Engineer: The binder covers a patch of helices, strands and loops on the cyclic nucleotide-binding domain of a Pirellulaceae protein.

The target sequence is MSHDQLDKEGSLFSVEPLAELASLQTYPAQQLLFREGEVHARIYWIKEGRVRLEMSGTRAGAKAMLTAGPGDLLGWSALLGDQRMTATAVATLETTLISFDAVALLQLCEQNHDIGYKVMHTIARSLSKRLVATRLQLLDLFHQPQGTTA

The starting design, a 72-residue minibinder, is NDELKQLQIIAFFRFLFAANSGDIEIMEEQVEEFEEMLEDLEDDDESEEVRKMIRSFISKLKELIREERKAQ

Folding the sequences together gives this model.
Amino acid sequence: MSHDQLDKEGSLFSVEPLAELASLQTYPAQQLLFREGEVHARIYWIKEGRVRLEMSGTRAGAKAMLTAGPGDLLGWSALLGDQRMTATAVATLETTLISFDAVALLQLCEQNHDIGYKVMHTIARSLSKRLVATRLQLLDLFHQPQGTTA
Amino acid sequence: NDELKQLQIIAFFRFLFAANSGDIEIMEEQVEEFEEMLEDLEDDDESEEVRKMIRSFISKLKELIREERKAQ
């Protein structure tokens, strides 16, 4: 097999620099990946598996929960915020993550704007999806009796 | 095997970027590239996980292409 095949498509850019920067990490089901509030300098994409994201509520029994699967982004605050995780992440199936140091990824995006645009576009779509899902959970809380959903 | 791991990461991001493009031609070109990658990979146990992953990406891109054509 040859990575030369990946460069033959007439593309204006190659994704090899992303692959060289990344690592693969595999976690068993029920593994805690990171906690809400933790300072964490890594950003991830889910290659395979499933992750539950939980945010603590201030009301008894209330939590915001989202499910993330292949293609979804984890730990975006490492890149776009103060590096404090905004949710607790738990693998609910065996999960393989593609992992980057956030500073190194930002440097790559600055050095290669074709990659940088694609990466940032993907991040923006992930955040948009999370915003929509969070709003729907809020609406569900207003419409459902306590104790039938989380 | 570092070469197979690197190939998985490359394929993953090529899939992700094509799928997020919303552009039928870009997605079709990526399907062709993935089909060529499958032809170049050994048909053995070591590469089976990568081949399975690439076949699933092809299937998903074709589904997205059909959806995009309906939305025209």

What is that surface like?

Analyst: It has a hydrophobic centre, including target Leu18, Trp45, Ile98 and Phe100, bordered by charged residues such as Glu20, Lys47 and Arg125. The binder lays its first helix across it. All structures and outcomes here come from computation, not experiment. Each mutant is compared with the reference, the best design so far.

Engineer: Following K5E/Q6K, how does binding compare with the starting design?

Analyst: It is predicted to be better. Binder Lys6 keeps the glutamine's contact with target Ala19 and adds a salt bridge to Glu20, while Glu5 rests on target Leu24 as the lysine did. The new charge pair plausibly helps, although the mutations are not separated and binder Asn20 loses its hydrogen bonds. Both mutations carry forward.

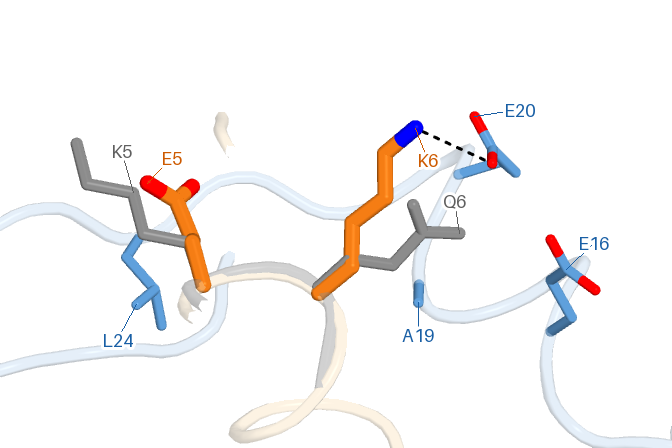
Q6K and K5E near target Glu16, Ala19, Glu20 and Leu24, with old side chains gray, new ones orange and target residues blue. In every panel, a dashed line is a polar contact in that particular model; the description keeps to bonds found in a majority of the models.

Engineer: How does D2R/R14K/M53D compare with the reference in affinity?

Analyst: It outperforms the reference in the prediction. Where Asp2 had no lasting contact, binder Arg2 hydrogen-bonds to the backbone of target Ala19, Glu20 and Ala22. Binder Lys14 settles against target Val15, which the arginine only grazed. On the third helix, Asp53 forms a salt bridge with target Lys47, which the methionine hardly reached. Any of these could contribute, and all three mutations join the reference.

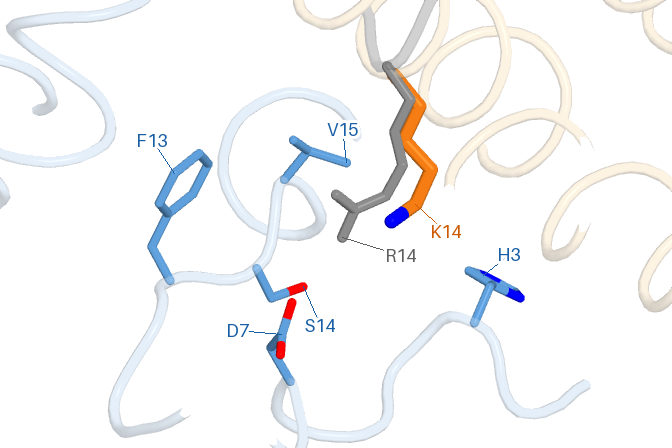
R14K beside target Phe13, Ser14 and Val15.

Engineer: Is binding diminished in E5D/E33D?

Analyst: No, predicted binding is about the same. In the reference, binder Glu5 hydrogen-bonds to the backbone of target Leu24. The shorter aspartate keeps only the packing, so that bond seems dispensable, or is offset by a new one from binder Gln8 to target Lys47. Binder position 33 stays off the interface, and the reference is unchanged.

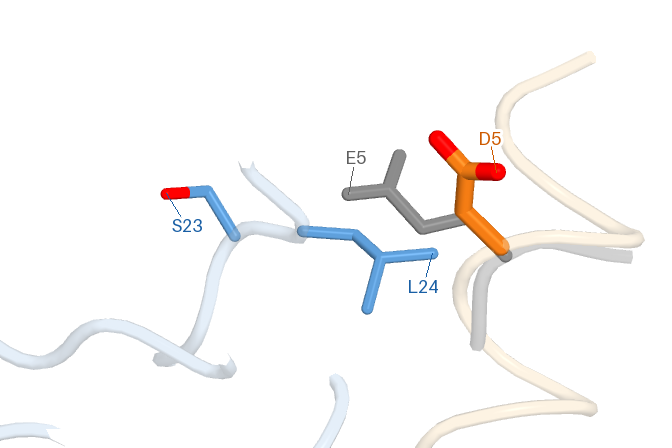
E5D beside target Ser23 and Leu24.

Engineer: Is binding better after E5V/M37N, or not?

Analyst: Not better; it is predicted to be worse. Binder Val5 still touches target Leu24, but its side chain cannot hydrogen-bond, and binder Arg2 loses its three backbone partners. Binder position 37 makes no steady contact either way. Since aspartate gave up the Leu24 bond without harm, the dislodged arginine is the likelier cost.

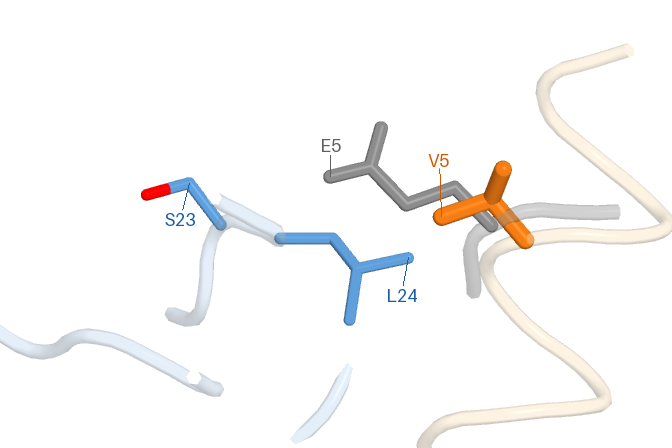
E5V next to target Ser23 and Leu24.

Engineer: Does L7H/F12L make the binder bind better?

Analyst: No, the modelled binding is far worse. Binder Phe12 spans target Trp45, Ile46, Lys47, Gly71 and Ile98, whereas leucine reaches only Ile98. Neighbouring contacts slip too, including binder Leu16 on target Thr122. Binder position 7 is off the interface, which points to the loss of the broad, flat ring, though the histidine could affect the binder's own fold.

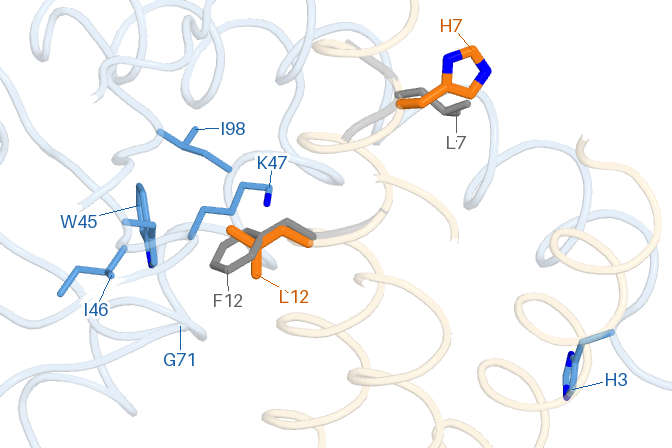
F12L and L7H, with target Trp45, Ile46, Lys47, Gly71 and Ile98.

Engineer: Following E5I/E29A/E33N, how does the binder compare with the reference?

Analyst: It is expected to bind worse. Like valine, binder Ile5 packs against target Leu24 without a hydrogen bond, and binder Arg2 again lets go of the target backbone. The two second-helix mutations make next to no contact. The repetition suggests that a branched hydrophobic residue at position 5 unsettles the start of the helix.

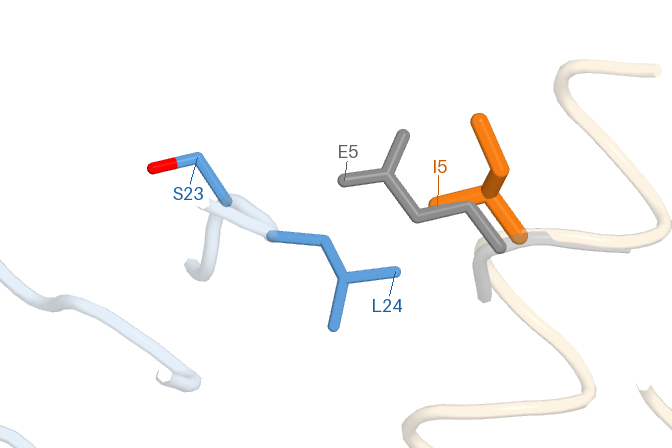
E5I alongside target Ser23 and Leu24.

Engineer: Where does R2H/K6N/E29D stand against the reference in affinity?

Analyst: It is predicted to fall short. Binder His2 makes none of the arginine's backbone bonds, and Asn6 loses the salt bridge to target Glu20, only brushing Ala19. Binder Asp29 picks up a contact with target Leu6, apparently too little to compensate. Long, positive side chains seem to suit this edge, with its carboxylate and backbone oxygens.

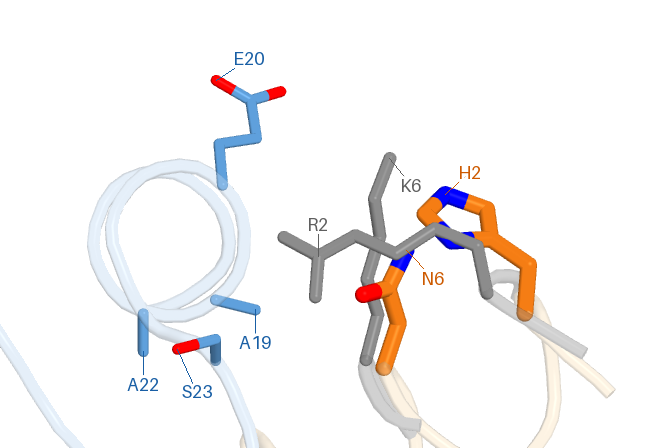
R2H and K6N near target Ala19, Glu20, Ala22 and Ser23.

Engineer: Is binding diminished in L7M/F13V/F17Y?

Analyst: Yes, and greatly, by prediction. Binder Phe13 lies against target Leu18, Trp45, Ile98 and Phe100; valine leaves all of them and touches Val15 instead. Binder Phe17 contacts target Phe13, Val15, Leu18, Lys118 and Val119, but tyrosine keeps only Lys118. Binder Met7 stays out of contact. A cavity at 13 and a poorly accommodated hydroxyl at 17 may share the blame.

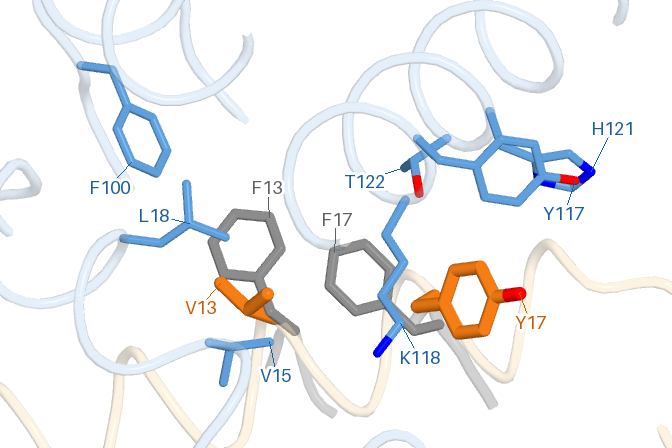
F17Y and F13V among target Val15, Leu18, Phe100 and Lys118.

Engineer: Is binding better after F13Y/K14R/L16P, or not?

Analyst: No, it is computed to be far worse. Binder Pro16 loses the leucine's contact with target Thr122, and binder Phe17 comes away from target Val15, Leu18 and Val119. Proline lacks the backbone NH a helix relies on, so distortion is plausible. Binder Tyr13 also loses target Leu18, and cannot be cleared. Binder Arg14 gains a bond to the backbone of target Leu12, without rescuing the mutant.

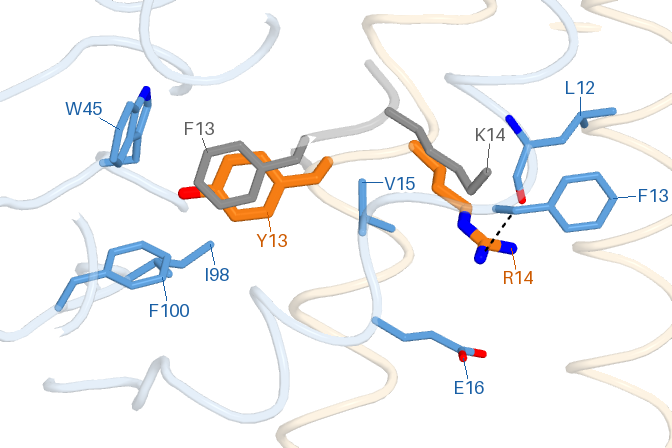
F13Y and K14R, with target Leu12, Val15, Trp45, Ile98 and Phe100.

Engineer: Does I9Y/E33T/D53Q improve binding?

Analyst: No, predicted binding drops sharply. Binder Tyr9 retains most of the isoleucine's contacts and even hydrogen-bonds to the backbone of target Leu24, but binder Arg2 loses its bonds, perhaps because the bulky ring shifts the helix. Binder Gln53 also gives up the salt bridge to target Lys47, while Thr33 remains away from the target. An added hydrogen bond does not guarantee a better interface.

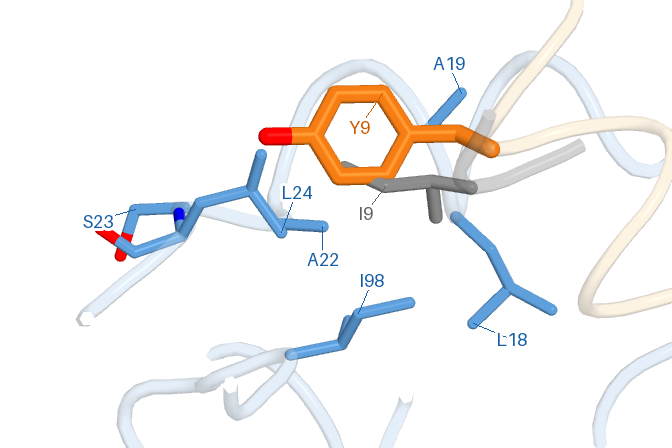
I9Y among target Ala19, Ala22, Ser23, Leu24 and Ile98.

Engineer: Following I9V/I10V/L16K, how does binding compare?

Analyst: It is predicted to be comparable. Binder Val9 loses target Ser23 and Leu24 but holds Ala19, Ala22 and Ile98. Binder Val10 keeps target Val15 and Glu16, dropping Ala19. Binder Lys16 trades packing on target Thr122 for a hydrogen bond to the Gly71 backbone. Slightly smaller aliphatic residues seem tolerated, though the lysine may mask a cost. The reference stays.

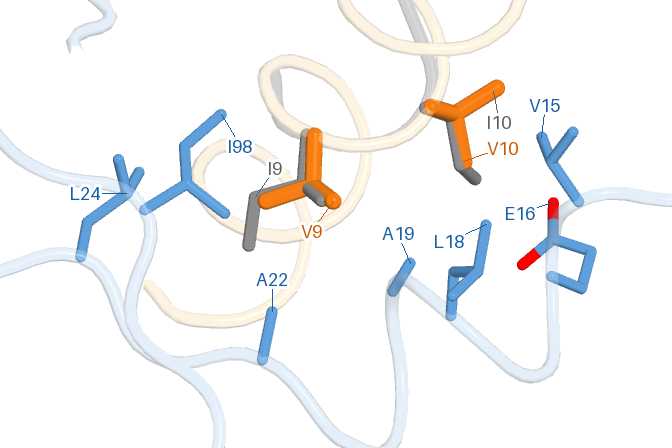
I9V and I10V near target Val15, Glu16, Ala19, Ala22, Leu24 and Ile98.

Engineer: How does the affinity of Q8R/F12V compare with the reference?

Analyst: It falls short in the model. Binder Val12 reaches only target Lys47 and Ile98, leaving Trp45, Ile46 and Gly71. Binder Arg8 packs on target Leu24 as the glutamine did, but brings a positive charge close to Lys47. Both lost coverage and repulsion may matter. The contacts do not explain why this drop is milder than with L7H/F12L.

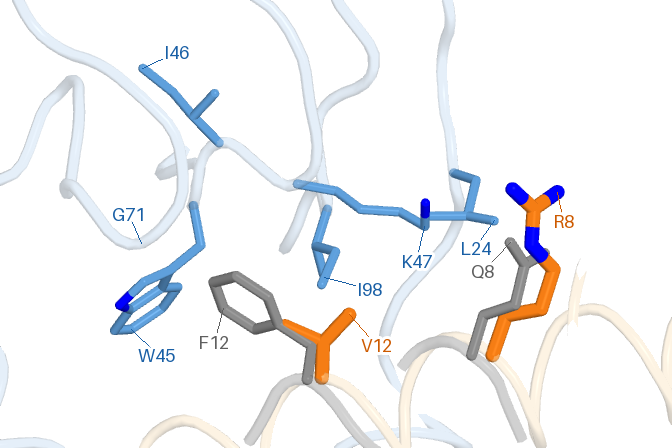
F12V and Q8R, with target Leu24, Trp45, Lys47 and Ile98.

Engineer: Is binding diminished in A11L/N20Q?

Analyst: No, it is expected to hold about level. Binder Asn20 hydrogen-bonds to target Thr122 and Arg125; the longer glutamine keeps the Thr122 bond and packs against both. Binder position 11 makes no steady contact as alanine or leucine. Either amide seems to suit this polar rim, and neither mutation is kept.

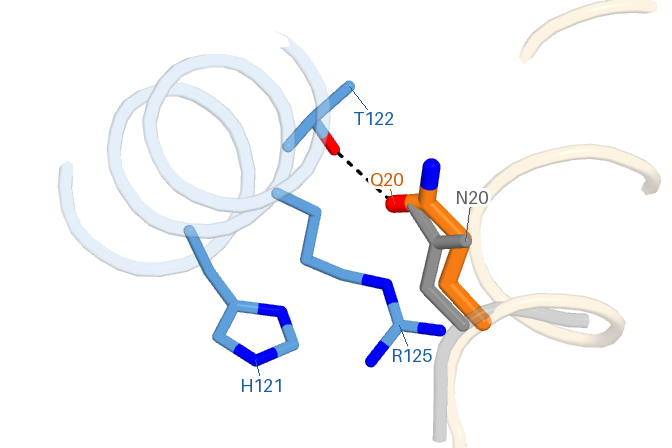
N20Q beside target His121, Thr122 and Arg125.

Engineer: Is binding better after F12Y/N20Y/E29Y, or not?

Analyst: Not better; the prediction is worse. Binder Tyr12 keeps most of the ring's packing and adds hydrogen bonds to the backbone of target Ile46 and Gly71. Binder Tyr20 packs on target Thr122 and Arg125, but replaces the amide's bonds with one backbone bond to Arg125. Binder Tyr29 just skims target Asp7. The contacts give no clear cause, though stripping water from a hydroxyl can cost more than its new bonds repay.

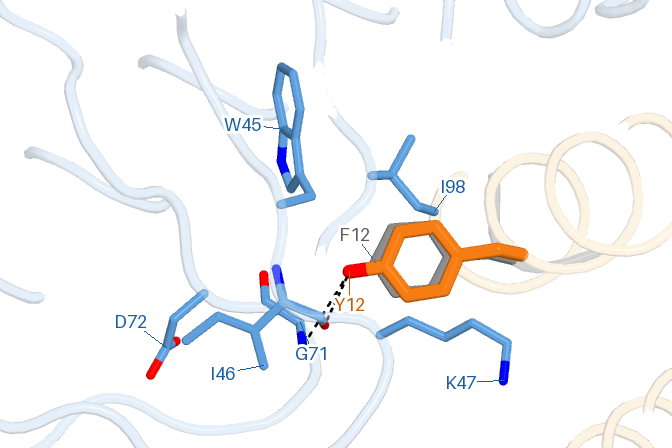
F12Y among target Trp45, Ile46, Lys47, Gly71 and Ile98.

Engineer: Does Q8S/N20Q/D40N make the binder bind better?

Analyst: No, modelled binding stays about the same. Binder Ser8 gives up target Leu24 and scarcely meets Lys47, so the glutamine's packing appears minor. Binder Gln20 again bonds to target Thr122 and leans on Arg125. Binder position 40 has no steady contact in either design. The reference stands.

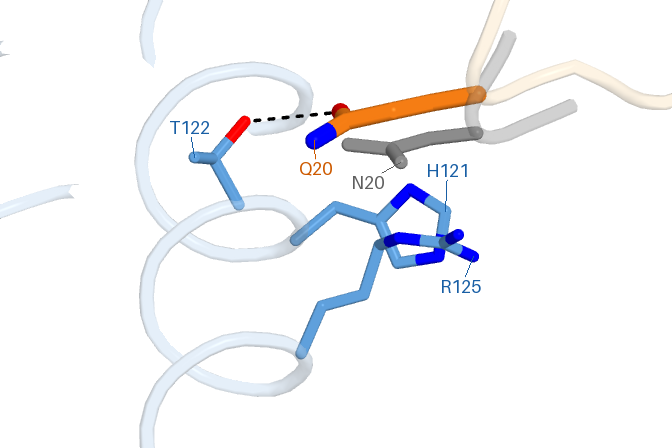
N20Q with target His121, Thr122 and Arg125 around it.

Engineer: Following E5M/F12P, how does the binder compare with the reference?

Analyst: It is predicted to bind far worse. Binder Pro12 retains only target Ile98 from the phenylalanine's patch, and probably disrupts the helix as well. Binder Met5 loses target Leu24 altogether, and binder Arg2 again loses its backbone bonds. Both the centre and the edge of the interface suffer.

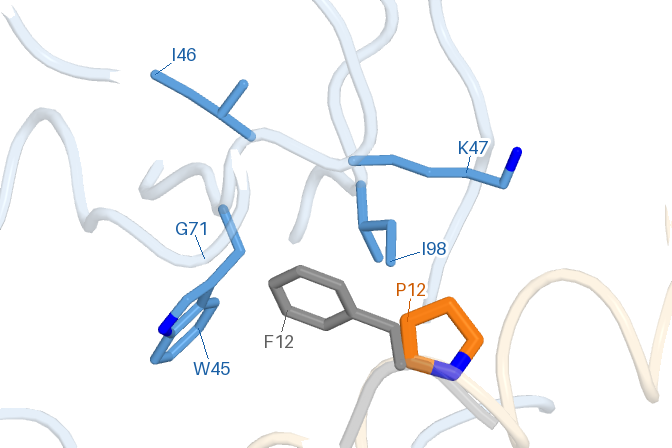
F12P near target Trp45, Ile46, Lys47, Gly71 and Ile98.

Engineer: Which design is best overall?

Analyst: The one carrying D2R/K5E/Q6K/R14K/M53D. It is predicted to bind far better than the start, with a confidently modelled interface.

Its sequence is NRELEKLQIIAFFKFLFAANSGDIEIMEEQVEEFEEMLEDLEDDDESEEVRKDIRSFISKLKELIREERKAQ

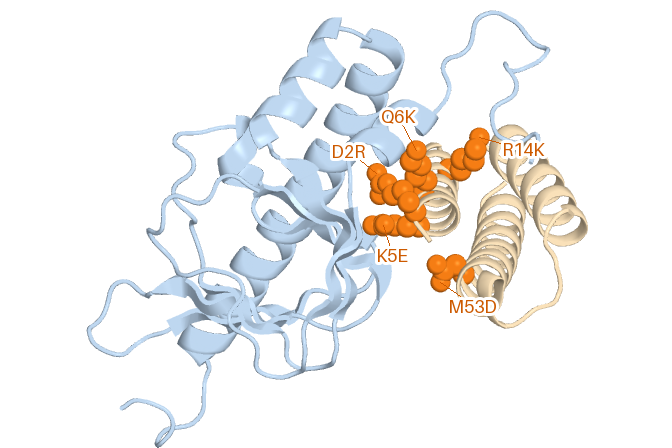
The whole final complex, with the target pale blue, the binder pale orange and side chains that differ from the start as orange spheres.

Engineer: What does this target want from a binder?

Analyst: The predictions favor an unbroken helix with phenylalanines at binder positions 12, 13 and 17, covering the hydrophobic surface around target Leu18, Trp45, Ile98 and Phe100. Beside them, positions 9 and 10 suit modest aliphatic residues, isoleucine or valine.

Around that centre, they favor polar partners: binder Arg2 for the backbone of target Ala19, Glu20 and Ala22, binder Lys6 for target Glu20, and binder Asp53 for target Lys47. Binder position 5 does best with an acidic residue, and position 20 with an amide facing target Thr122.

They disfavor shrinking the phenylalanines or swapping them for tyrosine, proline within the first helix, a bulky ring at 9, hydrophobic residues at 5, and added positive charge beside target Lys47. Every mutant combines mutations, so these preferences are inferences, firmest where they recur, as at binder positions 5 and 12.